Scientist: The target is a DNA-packaging protein, possibly just one domain of it, and the binder is an 89-residue minibinder.

Target sequence: MLEKVKKALRISNTAYDDEITDLIAAARDDLMIAGVLVEATTEVNPDPLITRAIVTYCKANFGYDNQEADRFHDAYVMLKQHLALSAEYRSPEVI

Starting binder sequence: ANRLSNEEVIAIFAKLVDLLERLKKEVGEDSGVAELARKVFAPDEDAADDLIILLRTIASLLEDYAAQVSDEDKIARFRDLKSRTEALL

Here is the predicted structure of the unmutated complex.
């Protein structure tokens, strides 16, 4: 996950690894709160839409001077809402 | 349980489809999915494939909702959203 996010942010060094790792964790937590089964994505069998949601979250929140941040935030919210409604991606927790 | 009503689900998908349709207009009605994906997602080599997966998954889910409801008006609304989603492919 970290390397995929770094590629999307066009970062090739390790200077921001802790910050990006924290953003990845925040995105996974936000998805879990919405009811998304984030455990469906693994290094061996990564889910492309959960991965895309995390990457988009990081793109929206990395750095403070991002003129496209609002657009990436809207895309993230769209992905999150879709994933939360999908039976394939919903947490198995019941009533 | 945090179950959403069918009306709430319709509202969520309607906003999602409206956003995608507005972005399609921005990139051009003749644009392919790759151009739309670069507008929707961070541009990378996977963006087009990820958007195709998203659109197909949305269409499948909308059909599943249409199949589970008995209200003809709601069935028609789910299927309209499905058709509009498929038109983006």
């Amino acid at each position: 996950m970290l390397e995929k996010v770094k590629k999307a942010l066009r970062i090739s060094n390790t200077a921001y690894d802790d910050e990006i790792t924290d953003l990845i964790a925040a995105a996974r937590d936000d998805l879990m709160i919405a009811g998304v089964l984030v455990e469906a994505t693994t290094e061996v069998n990564p889910d492309p839409l959960i991965t895309r949601a995390i990457v988009t979250y990081c793109k929206a929140n990395f750095g403070y001077d991002n003129q496209e941040a609002d657009r990436f935030h809207d895309a993230y919210v769209m992905l999150k809402q879709h994933l939360a409604l999908s039976a394939e991606y919903r947490s198995p927790e019941v009533i | 349980a945090n179950r959403l009503s069918n009306e709430e689900v319709i509202a969520i998908f309607a906003k999602l489809v409206d956003l995608l349709e507005r972005l399609k207009k921005e990139v051009g009605e003749d644009s392919g999915v790759a151009e739309l994906a670069r507008k929707v997602f961070a541009p990378d080599e996977d963006a087009a494939d990820d958007l195709i997966i998203l659109l197909r998954t949305i269409a499948s889910l909308l059909e599943d909702y249409a199949a589970q409801v008995s209200d003809e008006d709601k069935i028609a609304r789910f299927r309209d959203l499905k058709s509009r989603t498929e038109a983006l492919l």

Where do they meet?

Colleague: On a mostly helical surface. Binder helix 1 lies against target Met78, Gln81 and Leu85, and helix 3 covers target Pro48, Leu49 and His82. Helix 2 and the following loop reach target Arg52 and Lys59. All structures and binding outcomes here are computational estimates, and none has been measured.

Scientist: With the starting design as the baseline, what consequence do p.Leu19Arg and p.Asp44Phe together have for binding?

Colleague: Predicted binding becomes much weaker. In the baseline, Leu19 in binder helix 1 rests on target Met78, and binder loop residue Asp44 forms a salt bridge with target Arg52. The mutant has no reliable pose, but putting charge at a hydrophobic contact and removing an ion pair could both be costly.

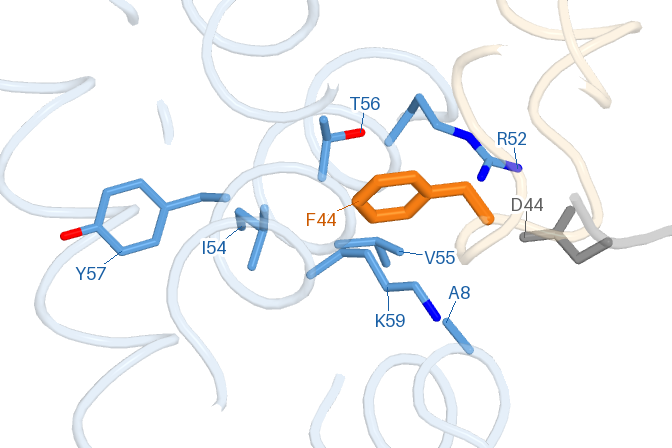
Edit p.Asp44Phe is overlaid on the baseline pose near target Arg52, Thr56 and Lys59, with the old side chain gray, the new one orange and target residues blue. Only one of the repeated predictions is pictured each time, with dashes for its possible hydrogen bonds; the text counts only contacts that most of the models share.

Scientist: I'm deciding whether to order p.Leu20Phe with p.Asp44Gln. Does it bind better or worse than the baseline?

Colleague: Far worse, by prediction. Binder Leu20, in helix 1, also touches target Met78, where a rigid ring may not fit. Glutamine keeps binder position 44 polar but lacks the charge that pairs with target Arg52. Without a dependable pose, I can't separate those effects.

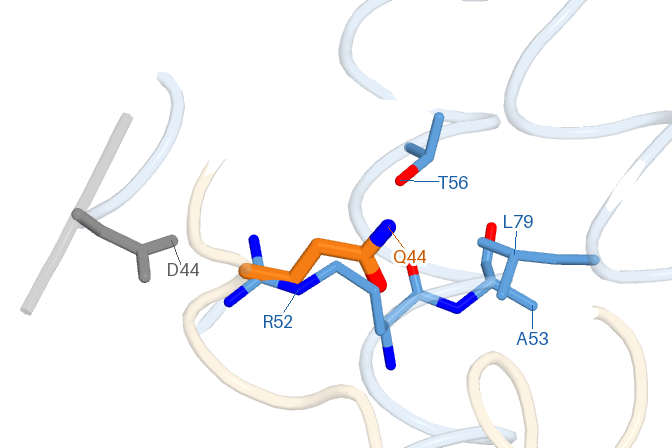
Edit p.Asp44Gln is overlaid on the baseline pose near target Arg52 and Thr56.

Scientist: Before p.Phe13Tyr goes on the order sheet, does it hurt binding?

Colleague: Yes, predicted binding suffers badly. Phe13 in binder helix 1 sits against target Leu85, and the mutant can't be placed with confidence. Tyrosine adds only a hydroxyl, so I infer that this spot lacks either the room or a hydrogen-bond partner for it.

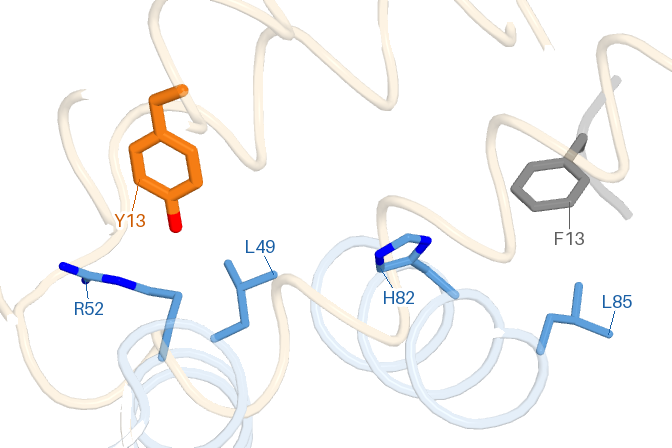
Edit p.Phe13Tyr is overlaid on the baseline pose near target Leu49, His82 and Leu85.

Scientist: What happens if we go with p.Ala42Leu and p.Ala47Asp?

Colleague: Modelled binding gets weaker. Binder loop residue Ala42 touches target Lys59 and hydrogen-bonds through its backbone to target Arg52, which Ala47 in binder helix 3 only grazes. Leucine might crowd the loop, or aspartate might disturb an already acidic stretch of the binder, but the new contacts are uncertain.

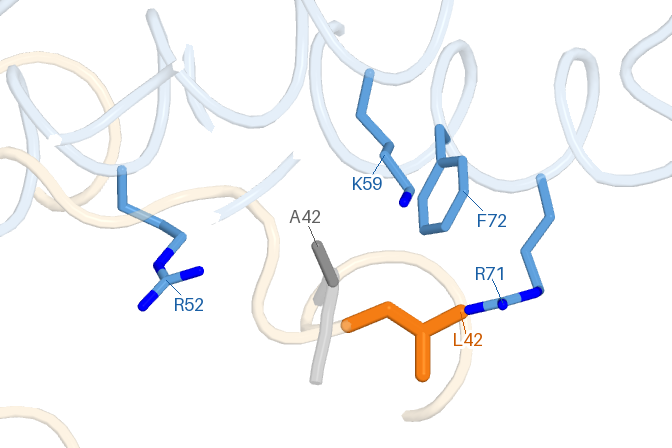
Edit p.Ala42Leu is overlaid on the baseline pose near target Arg52, Lys59 and Phe72.

Scientist: Do p.Ala1Ser and p.Thr57Ser do anything to binding at all?

Colleague: Yes, they strengthen it in the prediction, and both enter the baseline. Binder residue 1 has no lasting target contact either way. In binder helix 3, Thr57 leans on target His82, while Ser57 keeps that contact and adds a hydrogen bond. Losing the methyl may let the hydroxyl orient better, though neither edit is tested alone. Binder Leu19 also gains contact with target Asp74, and binder Leu61 with target His82.

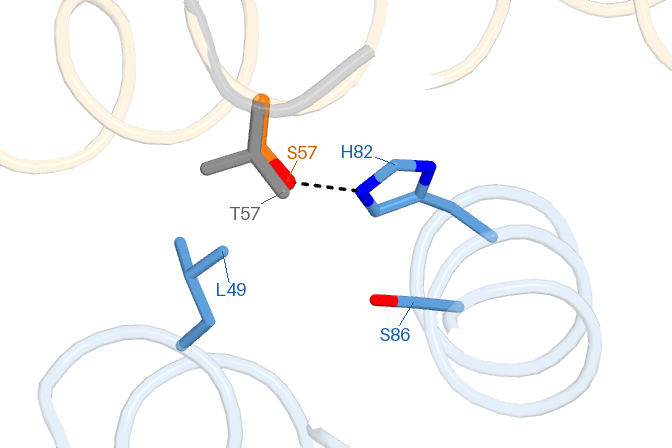
Edit p.Thr57Ser is shown with target Leu49, His82 and Ser86.

Scientist: What consequence does p.Phe13Tyr have on this new baseline?

Colleague: Computed binding becomes much weaker. Binder Phe13 still meets target Leu85, and tyrosine again leaves no trustworthy pose. The new serines apparently do nothing to accommodate its hydroxyl.

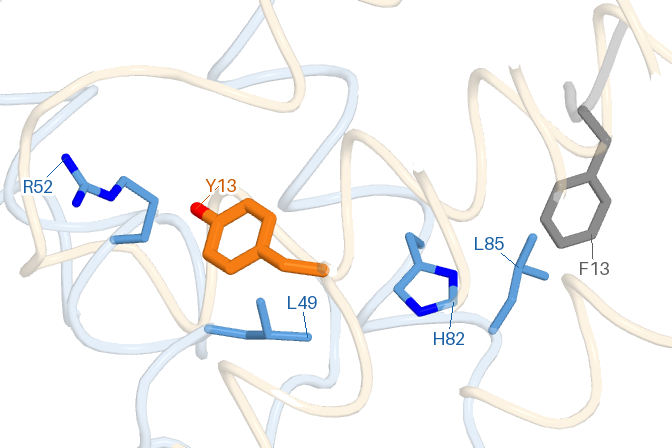
Edit p.Phe13Tyr is overlaid on the baseline pose beside target Arg52, His82 and Leu85.

Scientist: Would a p.Leu16Ala mutant bind better or worse?

Colleague: Far better, by prediction, so Ala16 joins the baseline. This position in binder helix 1 touches target Met78 as either leucine or alanine, so the contacts don't explain the gain. Perhaps leucine is too bulky, and a small, helix-friendly alanine lets the surfaces settle together.

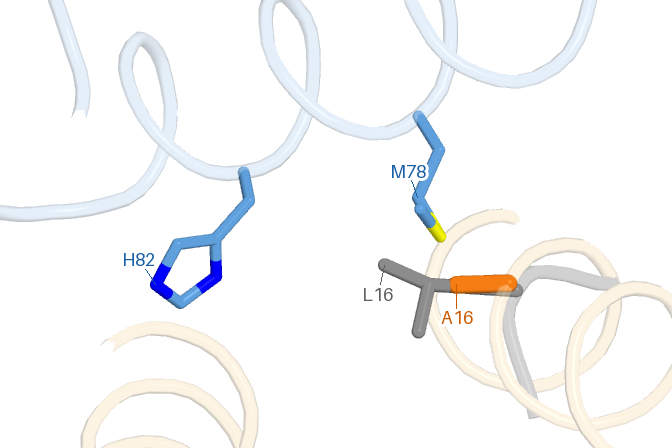
Edit p.Leu16Ala is shown with target Met78 and His82.

Scientist: Before I order p.Ala16Arg with p.Ala42Gly, does that pair hurt?

Colleague: Yes, predicted binding suffers. Binder Arg16 reaches beyond target Met78 to Gln81 and His82, but binder Val9 and Ile12 lose target Leu85, and Ile12 also loses target Gln81. The long side chain may be displacing helix 1. In the binder loop, Gly42 only brushes target Lys59 and Phe72, while Lys59 gains a hydrogen bond to the backbone of binder Phe41 and a salt bridge with binder Asp44. Those gains apparently don't cover the cost.

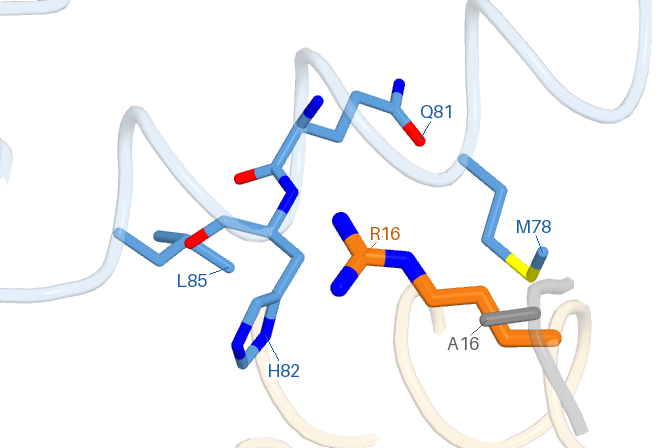
Edit p.Ala16Arg is shown with target Met78, Gln81, His82 and Leu85.

Scientist: What happens with p.Arg22Lys and p.Ser57Asn?

Colleague: Modelled binding gets much weaker. In binder helix 1, Arg22 has a glancing contact with target Asp74 that lysine doesn't hold. Binder Asn57 loses serine's hydrogen bond and packing with target His82, merely skimming it and target Leu49. I suspect that loss matters more, although the edits come together.

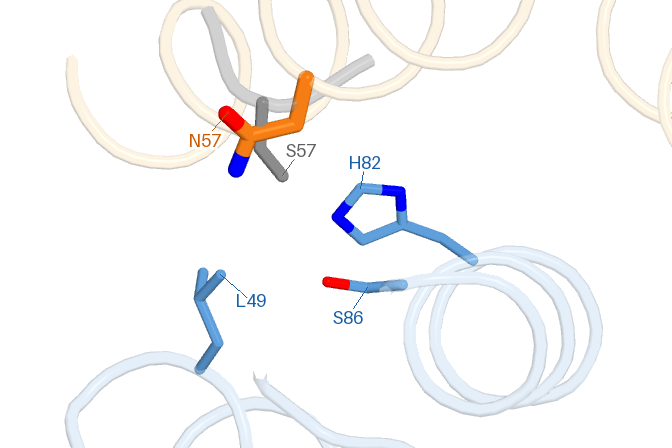
Edit p.Ser57Asn is shown with target Leu49, His82 and Ser86.

Scientist: Does combining p.Ala47Asn and p.Ser57Leu do anything?

Colleague: Yes, it greatly weakens predicted binding. Binder Ala47 hardly reaches target Arg52, whereas binder Ser57 hydrogen-bonds to target His82. Leucine's side chain can't make that bond and needs more room. That is a plausible cause, but the pose is unresolved and Asn47 may contribute.

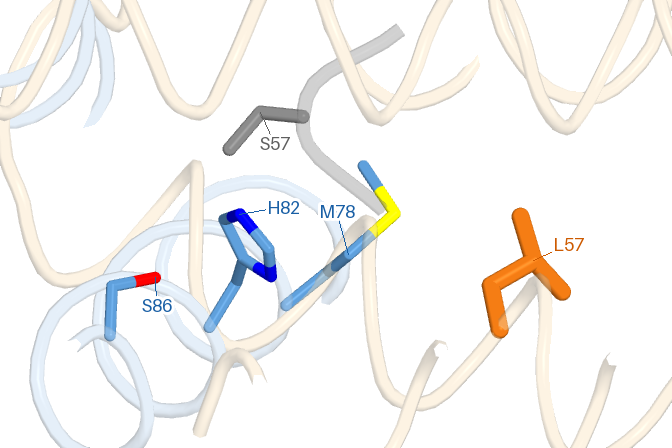
Edit p.Ser57Leu is overlaid on the baseline pose near target Met78, His82 and Ser86.

Scientist: With binder Ala16 in place, what is the consequence of p.Phe13Tyr?

Colleague: Binding is again expected to be much weaker. Binder Phe13 lies against target Leu85, while the tyrosine mutant has no credible placement. Trimming a side chain one helical turn away doesn't seem to make the hydroxyl acceptable.

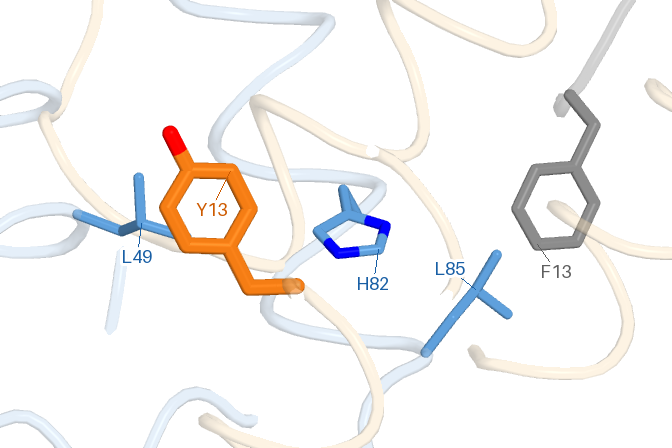
Edit p.Phe13Tyr is overlaid on the baseline pose among target Leu49, His82 and Leu85.

Scientist: If I order p.Phe41Tyr, does it bind better or worse than the baseline?

Colleague: Worse; predicted binding drops sharply. Phe41 in binder helix 2 nestles against target Arg52 and Leu79. The mutant's pose is uncertain, but burying a hydroxyl there could cost its bonds to water without replacing them.

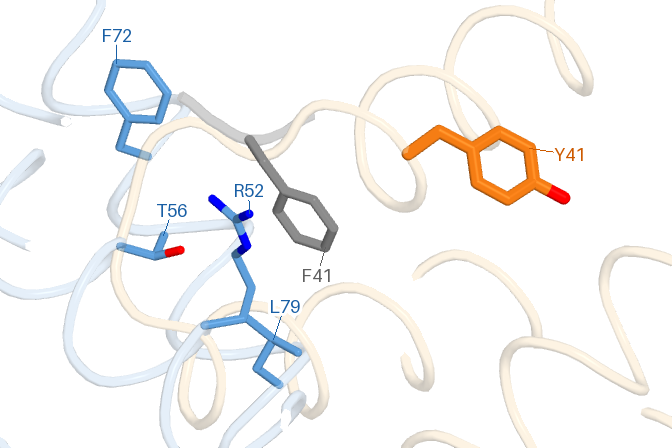
Edit p.Phe41Tyr is overlaid on the baseline pose near target Arg52, Phe72 and Leu79.

Scientist: Before I add p.Arg3Glu with p.Leu19Lys to the sheet, do they hurt?

Colleague: Yes, computed binding suffers. Binder loop position 3 has no stable target contact before or after. Binder Lys19 forms a salt bridge with target Asp74 but gives up leucine's contact with target Met78. The ion pair may be worth less than the hydrophobic packing, though the charge reversal at position 3 could also matter.

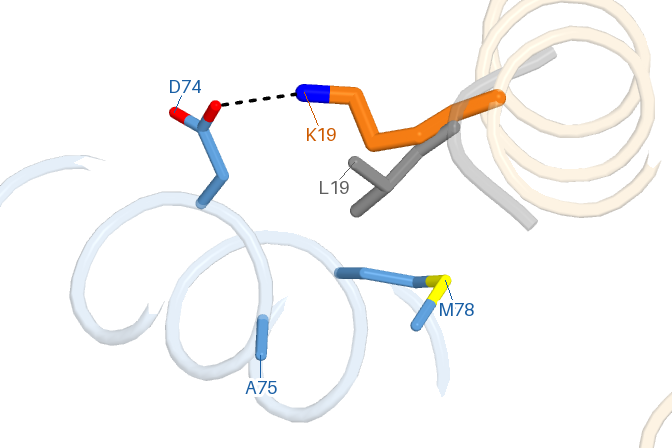
Edit p.Leu19Lys is shown with target Asp74, Ala75 and Met78.

Scientist: What happens if we pair p.Phe41Tyr with p.Ala47Gln?

Colleague: Predicted binding gets far weaker. There is no reliable pose to show what replaces binder Phe41's contacts with target Arg52 and Leu79, or binder Ala47's faint touch on that arginine. Tyr41 alone already causes a large drop, and glutamine doesn't rescue it.

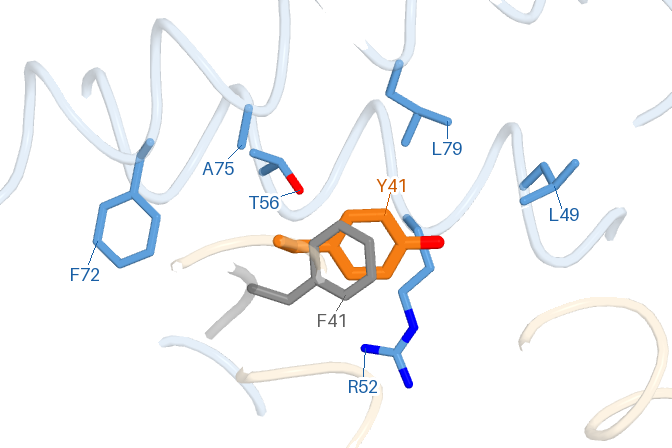
Edit p.Phe41Tyr is shown with target Arg52, Thr56, Phe72 and Leu79.

Scientist: Do p.Leu54Phe and p.Leu61Ser change binding at all?

Colleague: Not really; the prediction is about the same, so the baseline stays. Both sit in binder helix 3. Phe54 keeps leucine's contacts with target Leu49, Leu79 and His82 and adds Met78. Ser61 gives up packing against target His82 and Leu85, only grazing His82 and Ser86. Elsewhere, binder Arg3 pairs with target Glu93, and binder Tyr65 hydrogen-bonds to the backbone of target Leu85. Gains and losses may cancel.

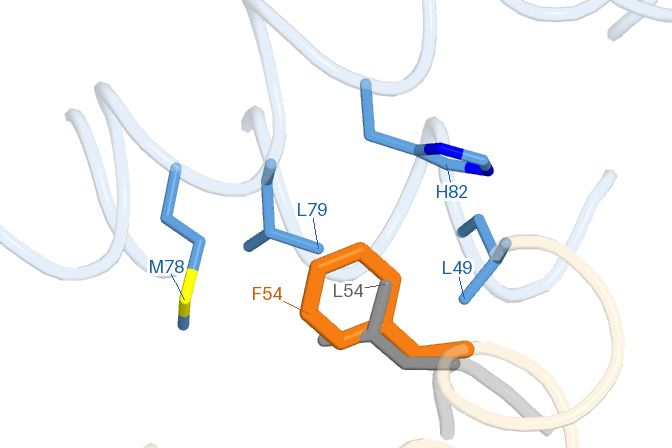
Edit p.Leu54Phe is shown with target Leu49, Met78, Leu79 and His82.

Scientist: What consequence does p.Asp50Trp have together with p.Leu61Ser?

Colleague: Modelled binding becomes much weaker. Asp50 in binder helix 3 forms a salt bridge with target Arg52, while tryptophan lies against target Pro48 and Arg52 without pairing the charge. Binder Ser61 again makes only light contact, and binder Tyr65 again bonds to target Leu85's backbone. Since the previous mutant tolerates Ser61, the lost salt bridge is the likelier cause.

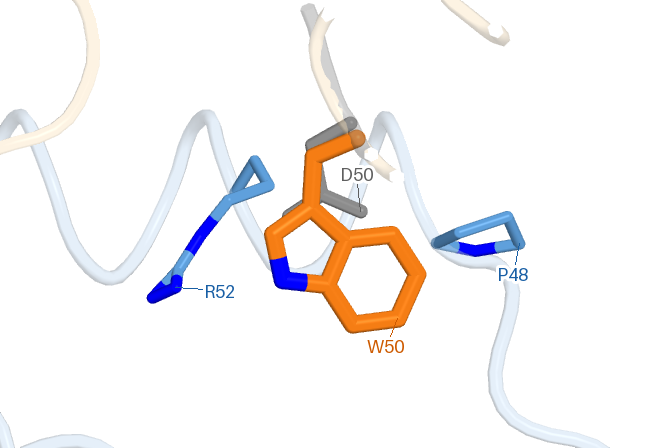
Edit p.Asp50Trp is shown with target Pro48 and Arg52.

Scientist: I'm considering p.Ala42Gly with p.Leu61Ser. Better or worse than the baseline?

Colleague: Better; predicted binding improves, and both edits are kept. Each loosens its own contacts: binder Gly42 just brushes target Lys59 and Phe72, and binder Ser61 skims target His82 and Ser86. However, the backbone of binder Phe41 now hydrogen-bonds to target Lys59, while binder Asp44 gains a salt bridge to that lysine and packing against target Arg52. Both Gly42 mutants show those lysine contacts, suggesting that glycine lets the loop adjust, but neither edit is isolated.

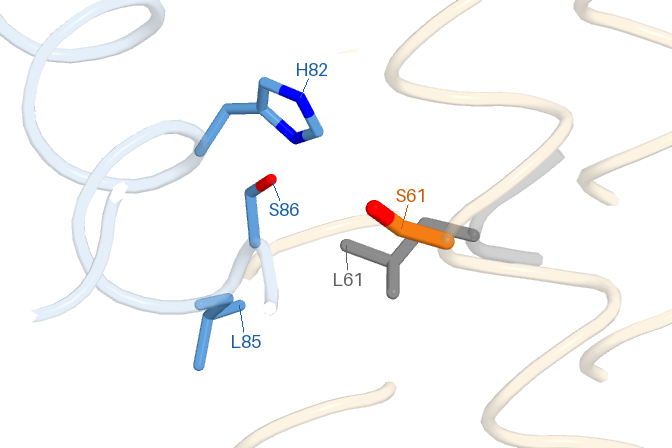
Edit p.Leu61Ser is shown with target His82, Leu85 and Ser86.

Scientist: Which design is best overall?

Colleague: That one, carrying p.Ala1Ser, p.Leu16Ala, p.Ala42Gly, p.Thr57Ser and p.Leu61Ser. It is predicted to bind far better than the start, with a confidently modelled interface.

Its sequence is: SNRLSNEEVIAIFAKAVDLLERLKKEVGEDSGVAELARKVFGPDEDAADDLIILLRSIASSLEDYAAQVSDEDKIARFRDLKSRTEALL

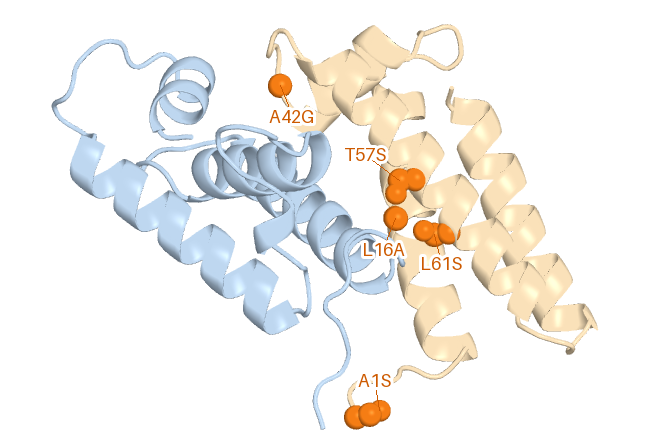
The whole final complex shows the target in pale blue and the binder in pale orange, with side chains that differ from the start as orange spheres.

Scientist: So what does this target want from a binder?

Colleague: The predictions favor hydrophobic packing of carefully limited size. In binder helix 1, Val9, Ile12 and Phe13 cover target Leu85, while Leu19, Leu20 and a small Ala16 meet target Met78. Binder Phe41, Ile53, Leu54 and Ile58 cover the patch around target Leu49, Leu79 and His82. Among polar contacts, they favor binder Ser57 bonding to target His82, and acidic binder residues at 44 and 50 facing target Arg52. Binder Gly42 and Ser61 are favored as a pair, with the loop engaging target Lys59.

They argue most clearly against tyrosine at binder positions 13 and 41, and against bulk at 16. Less directly, from paired edits, they discourage a positive charge at 19, larger side chains at 57, and losing either aspartate at 44 or 50.